# Nanobody edits against Immunity protein 51

Target, Immunity protein 51: MTEAIDHADLAPLSLFDTSPGNYSLILSDNHFAEAADLFEAAGQEVSGYCWDAVAHTAVRVHAPELADRIGGFDPEAGMMCVYGNDEAALRELGLILSGAFHDRAKLAALIEVTDPGDWD

Starting nanobody (numbered sequentially, not by an antibody scheme): QVQLQESGGGLVQAGGSLRLSCAASGNTFGIILSGWYRQAPGKEREFVAGILSSGGTFYADSVKGRFTISRDNAKNTVYLQMNSLKPEDTAVYYCAVYDLRLLYTPDDSGYWGQGTQVTVSS

Backbone model:
Amino acid sequence: MTEAIDHADLAPLSLFDTSPGNYSLILSDNHFAEAADLFEAAGQEVSGYCWDAVAHTAVRVHAPELADRIGGFDPEAGMMCVYGNDEAALRELGLILSGAFHDRAKLAALIEVTDPGDWD
Amino acid sequence: QVQLQESGGGLVQAGGSLRLSCAASGNTFGIILSGWYRQAPGKEREFVAGILSSGGTFYADSVKGRFTISRDNAKNTVYLQMNSLKPEDTAVYYCAVYDLRLLYTPDDSGYWGQGTQVTVSS
Repeated sequence: MTEAIDHADLAPLSLFDTSPGNYSLILSDNHFAEAADLFEAAGQEVSGYCWDAVAHTAVRVHAPELADRIGGFDPEAGMMCVYGNDEAALRELGLILSGAFHDRAKLAALIEVTDPGDWD
Repeated sequence: QVQLQESGGGLVQAGGSLRLSCAASGNTFGIILSGWYRQAPGKEREFVAGILSSGGTFYADSVKGRFTISRDNAKNTVYLQMNSLKPEDTAVYYCAVYDLRLLYTPDDSGYWGQGTQVTVSS
């Protein structure tokens, strides 16, 4: 049974307990419109792959120690997804991404410093 | 350390135009985002416009089509061209920049100017 570990601080990202000891952090496409203009300013059509690139950048810039604690990244066009067995690591990444979602300047800055090779 | 100096504010009739300038000095290496915010009396500060170091621009919905942000890299100056001004645009306008060093800290508040008053009369 998958159980959502939703917290107001993570909105609009959701953190799920997908099986005992395994977690997934996601952002679904119903939330993509609000930042579409920022991705367009960087030449990107917003997608789960775009948010995946931002997630990689957030780890590199804000919390590089999380890199070894994240199991992996599994984006789709309609969903950003980061998974692993360390709930606290995924929660920390989720708080960073939620903060960027609600702060246009912070999100724009993360997009600007994203490695060009990370865009799908 | 970055110092920002805004200029170009003033009193203008509705429908008129103003151009704001924000000159950056000091250690401007690493600036990745420059922008304008505004605060009307009794309201929270709101985002107006931003320009990425790569040249991409973005705007608040309330000013799209009327305001244009631009940058002169040789002068380390960011401009906000404000056309078709309305009384609801009346506010103190603040310039802000964010640099790469601030993204690597827990408190990346950015650098802010002291503000310039824009007053639009009907």

All structures and binding changes here were computed, not measured, and reflect how a structure prediction model judged each interface.

## Mutant 1

Three nanobody edits, L to D at position 33, S to D at 54 and G to P at 56, ranked far lower than the starting sequence. Originally, L33 in CDR1 rested on target A105, and S54 in CDR2 hydrogen-bonded to target E112. The mutant could not be placed reliably. Charge beside an alanine or repulsion from E112 may have contributed, as may the rigid proline.

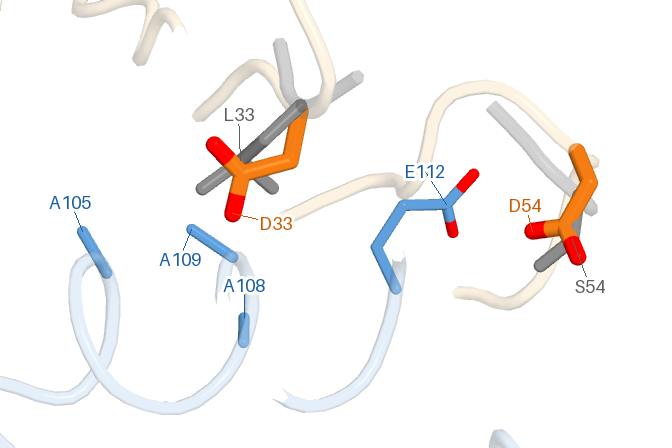
L to D at 33 and S to D at 54 (old side chains gray, new orange), with target A105, A108, A109 and E112 in blue. These views use one predicted model apiece and draw its polar contacts as dashes; the discussion ignores those that don't recur across predictions.

## Mutant 2

With L to F at position 33, L to M at 52 and F to Y at 58, the nanobody was predicted to bind much more weakly. The original residues covered target A105, A108, E112 and L38. No dependable binding mode emerged, so crowding by the new ring at 33 is only one possible explanation.

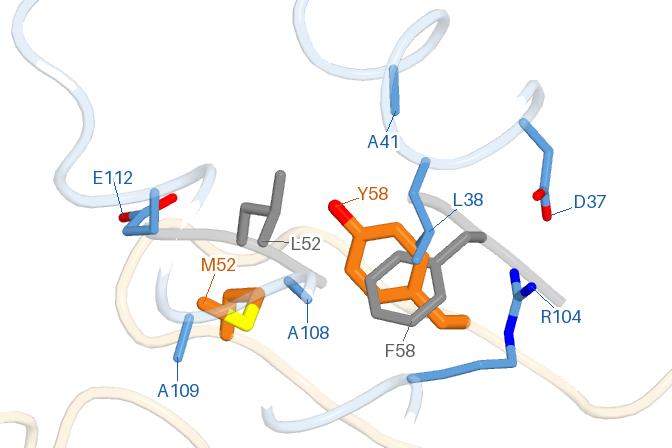
F to Y at 58 and L to M at 52, with target L38, A41, A108 and E112.

## Mutant 3

L to V at position 33 and S to Y at 109 outperformed the start in silico, and this mutant became the parent sequence for further edits. Whereas leucine met only target A105, valine touched A105, A108 and A109. Nanobody Y98 also gained contacts with target K106 and A109. Nanobody position 109 made no lasting contact before or after, suggesting that the shorter valine helped by letting the target helix sit closer.

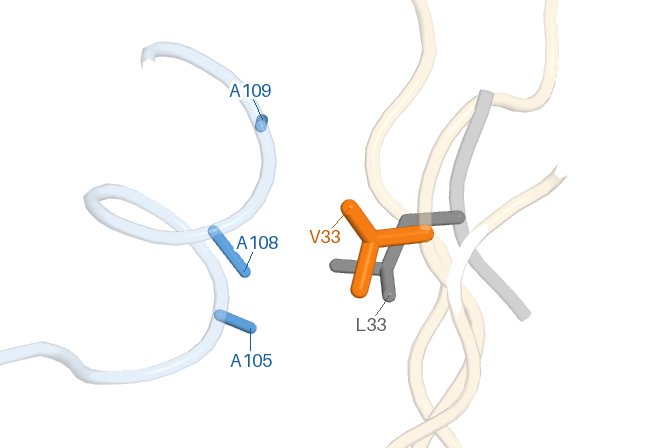
L to V at 33, with target A105, A108 and A109.

## Mutant 4

F to I at position 58 and Y to W at 98 were predicted to weaken binding. I58 kept target L38 but lost A108. In CDR3, W98 lost tyrosine's hydrogen bond to target D103 and its contact with A109, while nanobody L52 lost target A41 and E112. Removing either the ring at 58 or the hydroxyl at 98 could have loosened the fit.

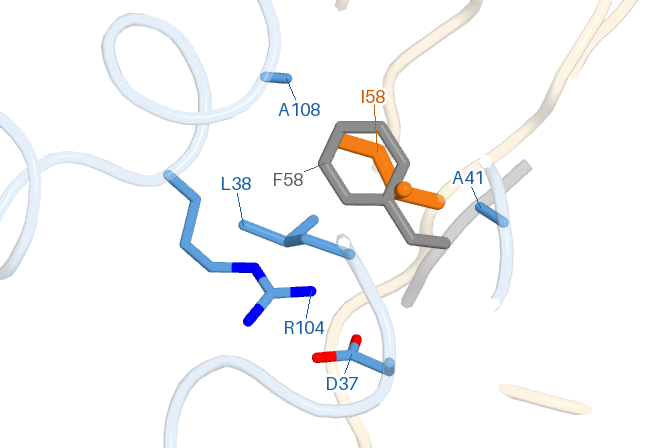
F to I at 58, with target L38, A41 and A108.

## Mutant 5

S to L at position 53, Y to M at 104 and D to Y at 108 left the ranking about unchanged, and the parent sequence was retained. L53 replaced serine's side-chain hydrogen bond to target E112 with a backbone bond and packing. M104 lay against target V61 as tyrosine had, and nanobody position 108 stayed unengaged.

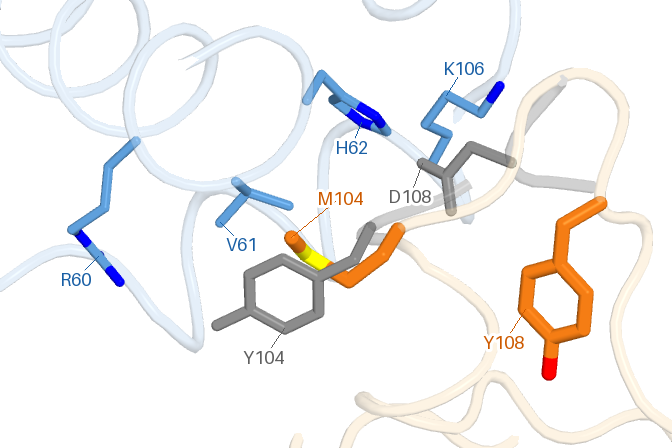
Y to M at 104 and D to Y at 108, with target V61, H62 and K106.

## Mutant 6

S to K at position 53, T to W at 57 and Y to H at 59 were predicted to be harmless but brought no gain, and were not kept. K53 only grazed target E112, despite its complementary charge, while positions 57 and 59 remained peripheral. Nanobody Y98 and L100 lost target A105 and V113, respectively. Serine's hydrogen bond to E112 therefore appeared dispensable.

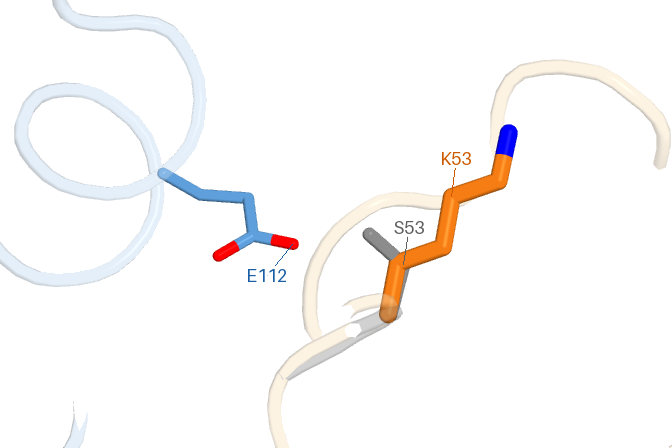
S to K at 53, with target E112.

## Mutant 7

The mutant carrying F to S at position 29 and F to Y at 58 ranked higher and became the parent sequence. Position 29 had no persistent contact in either form. Y58 kept target L38 and A108 and added A41, a plausible source of the gain, although the edits were not separated. This also pointed to position 33 or 52 as the problem in mutant 2.

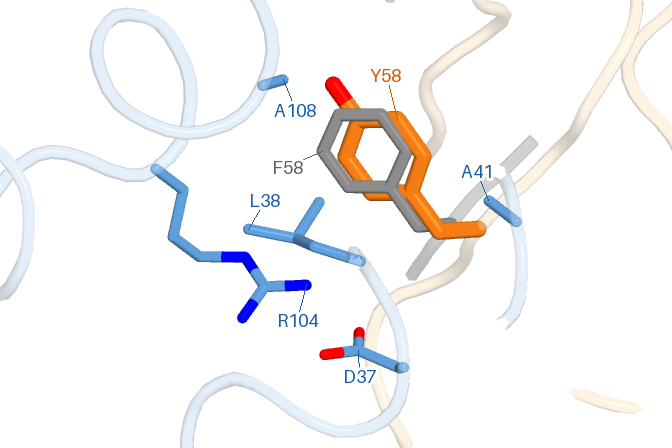
F to Y at 58, with target L38, A41 and A108.

## Mutant 8

I to V at position 32 and Y to R at 109 were predicted to strengthen binding, and both were carried forward. V32 retained target A109 and V113 and also reached E112. Nanobody Y109 had by now settled against target A105, a contact that arginine gave up. A compact CDR1 side chain may again have suited the helix.

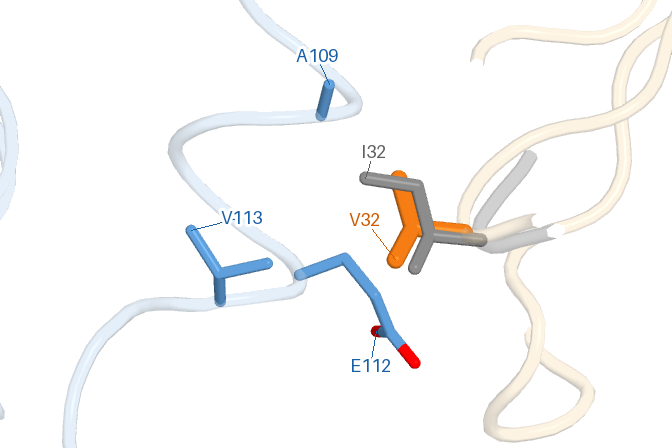
I to V at 32, with target A109, E112 and V113.

## Mutant 9

Y to D at position 58, L to I at 103 and Y to M at 104 greatly underperformed in silico. In the parent sequence, Y58 covered target L38, A41 and A108, while L103 touched A109 and V113 and made a backbone hydrogen bond to H62. The mutant's placement was uncertain. Since M104 had been tolerated earlier, the likelier causes were a charge on the nonpolar patch or altered branching at 103.

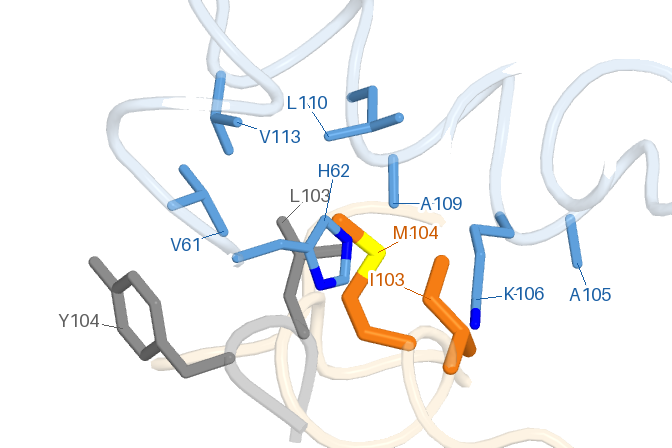
Y to M at 104 and L to I at 103, laid onto the parent sequence's pose, with target V61, H62, A109 and V113.

## Mutant 10

L to I at position 52 and L to F at 100 were predicted to be very harmful. I52 kept target A41, A42 and E112 but lost A108, and F100 merely brushed target V113, where leucine had rested. Nanobody Y58 also lost target A41. Both edits preserved hydrophobicity, so shape probably mattered.

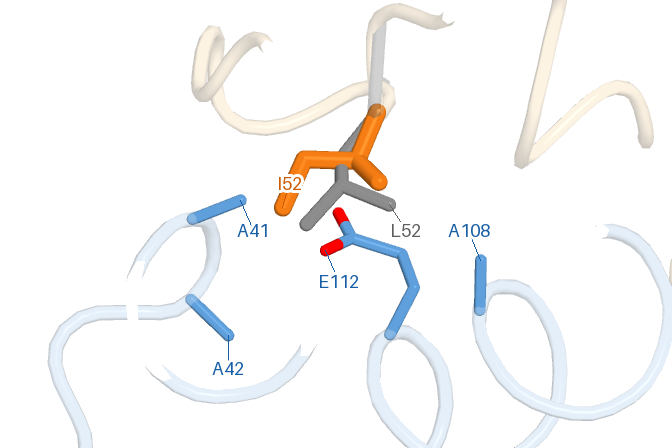
L to I at 52, with target A41, A42, A108 and E112.

## Mutant 11

Combining V to L at position 33 with S to R at 53 gave a mutant that ranked far lower. V33 had sat against target A108 and A109, and S53 had bonded to E112, but the new complex could not be modelled with confidence. Because position 53 had accepted leucine and lysine, suspicion fell mainly on the longer side chain at 33.

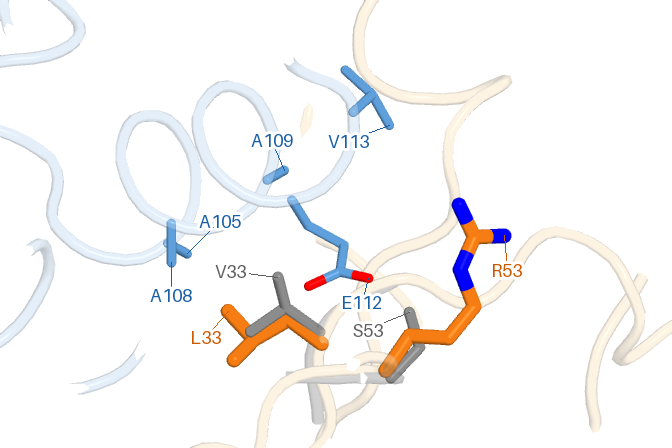
V to L at 33 and S to R at 53, with target A108, A109 and E112.

## Mutant 12

G to D at position 56 and Y to G at 98 were predicted to weaken binding sharply. G56 had skimmed target A41, and Y98 had leaned on A105. No reliable arrangement was found. Losing the aromatic ring could explain this, as could replacing a flexible glycine, which also happened in mutant 1.

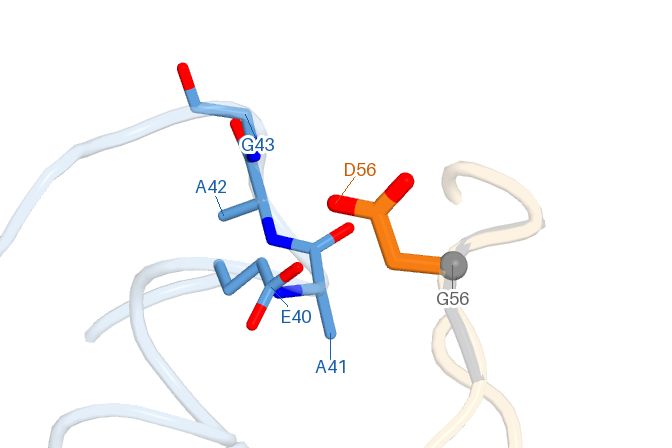
G to D at 56, laid onto the parent sequence's pose, with target E40, A41, A42 and G43.

## Mutant 13

After V to A at position 33 and R to E at 101, the nanobody underperformed severely in silico, with no convincing placement. Alanine may have been too small to fill valine's space against target A108 and A109. R101 had no stable contact, but reversing its charge near an acidic target might also have mattered.

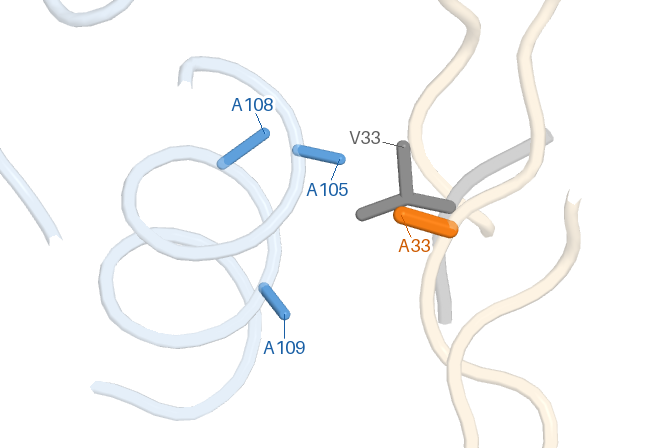
V to A at 33, with target A105, A108 and A109.

## Mutant 14

V to L at position 33, this time with S to A at 53, ranked far below the parent sequence. L33 touched target A105 and A108 instead of A108 and A109, and A53 lost the hydrogen bond to target E112. Mutant 6 had tolerated losing that bond, so the shifted packing at 33 seemed the likelier cause.

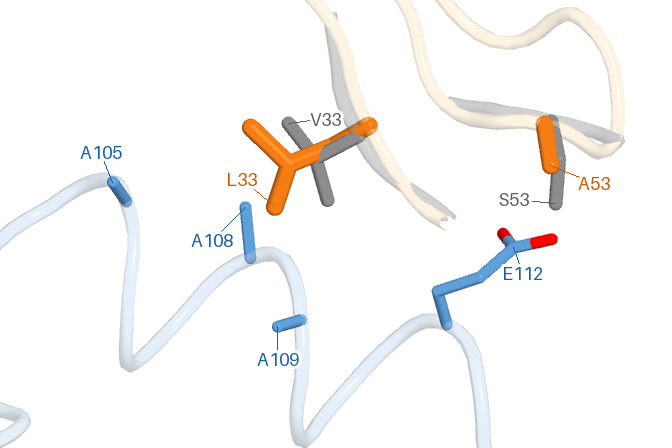
V to L at 33 and S to A at 53, with target A105, A108, A109 and E112.

## Mutant 15

V to G at position 32, S to Y at 54 and D to N at 108 were predicted to be highly harmful. V32 had covered target A109, E112 and V113, S54 had hydrogen-bonded to E112, and D108 had only skirted target K106. Without a trustworthy model of the mutant, lost packing at 32 and disrupted bonding at 54 remained conjectures.

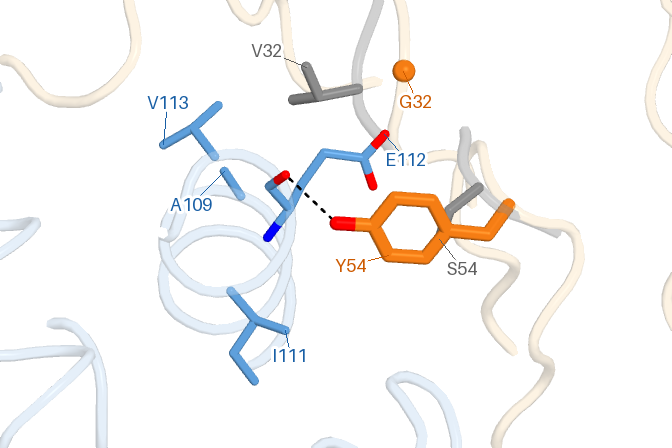
S to Y at 54 and V to G at 32, with target A109, E112 and V113.

## Mutant 16

With G to N at position 30, S to R at 54 and L to W at 100, the nanobody was predicted to bind more tightly, and all three edits were kept. R54 preserved the backbone hydrogen bond to target E112, lay along that residue, bonded to its backbone and formed a salt bridge with it. W100 spanned target V61 as well as V113. N30 made no regular contact, and nanobody L52 lost target A108. Charge pairing, broader hydrophobic coverage or both may account for the gain.

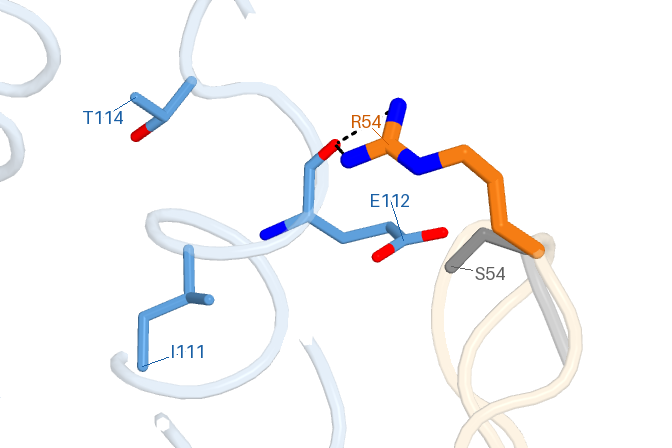
S to R at 54, with target I111, E112 and T114.

## Final design

Mutant 16 was the best design overall and ranked far higher than the start, with moderate confidence in its predicted interface. It carried the new residues S29, N30, V32, V33, R54, Y58, W100 and R109.

Final sequence: QVQLQESGGGLVQAGGSLRLSCAASGNTSNIVVSGWYRQAPGKEREFVAGILSRGGTYYADSVKGRFTISRDNAKNTVYLQMNSLKPEDTAVYYCAVYDWRLLYTPDDRGYWGQGTQVTVSS

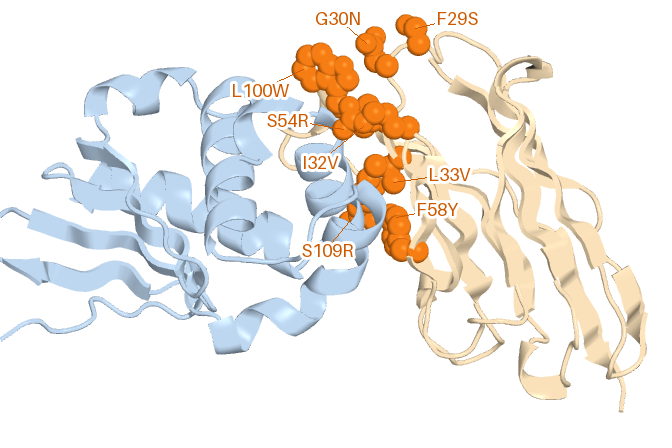
The final complex, with the target pale blue, the nanobody pale orange and side chains that differ from the start as orange spheres.

## What the target wants from a binder

The predictions favored close nonpolar packing on the target's alanine-rich helix from A105 to V113, with polar partners for E112. Every mutant combined edits, so the preferences at individual positions are inferences.

In CDR1, the favored residues were compact valines at 32 and 33, which suit a surface of small side chains. In CDR2, they were leucine at 52 against target A41, A42 and E112, arginine at 54 paired with E112, and an aromatic ring at 58, preferably tyrosine, over target L38. In CDR3, tyrosine at 98 covered target A105, tryptophan at 100 bridged V61 and V113, and leucine at 103 met K106 and A109. Nanobody positions 53, 57, 59, 104 and 108 tolerated some substitutions.

The predictions disfavored designs with aspartate at 33, 54, 56 or 58, glycine at 32 or 98, or a side chain larger or smaller than valine at 33. Even conservative replacements of nanobody L52 appeared only in mutants that ranked far lower, so matching shape seemed to matter alongside matching chemistry.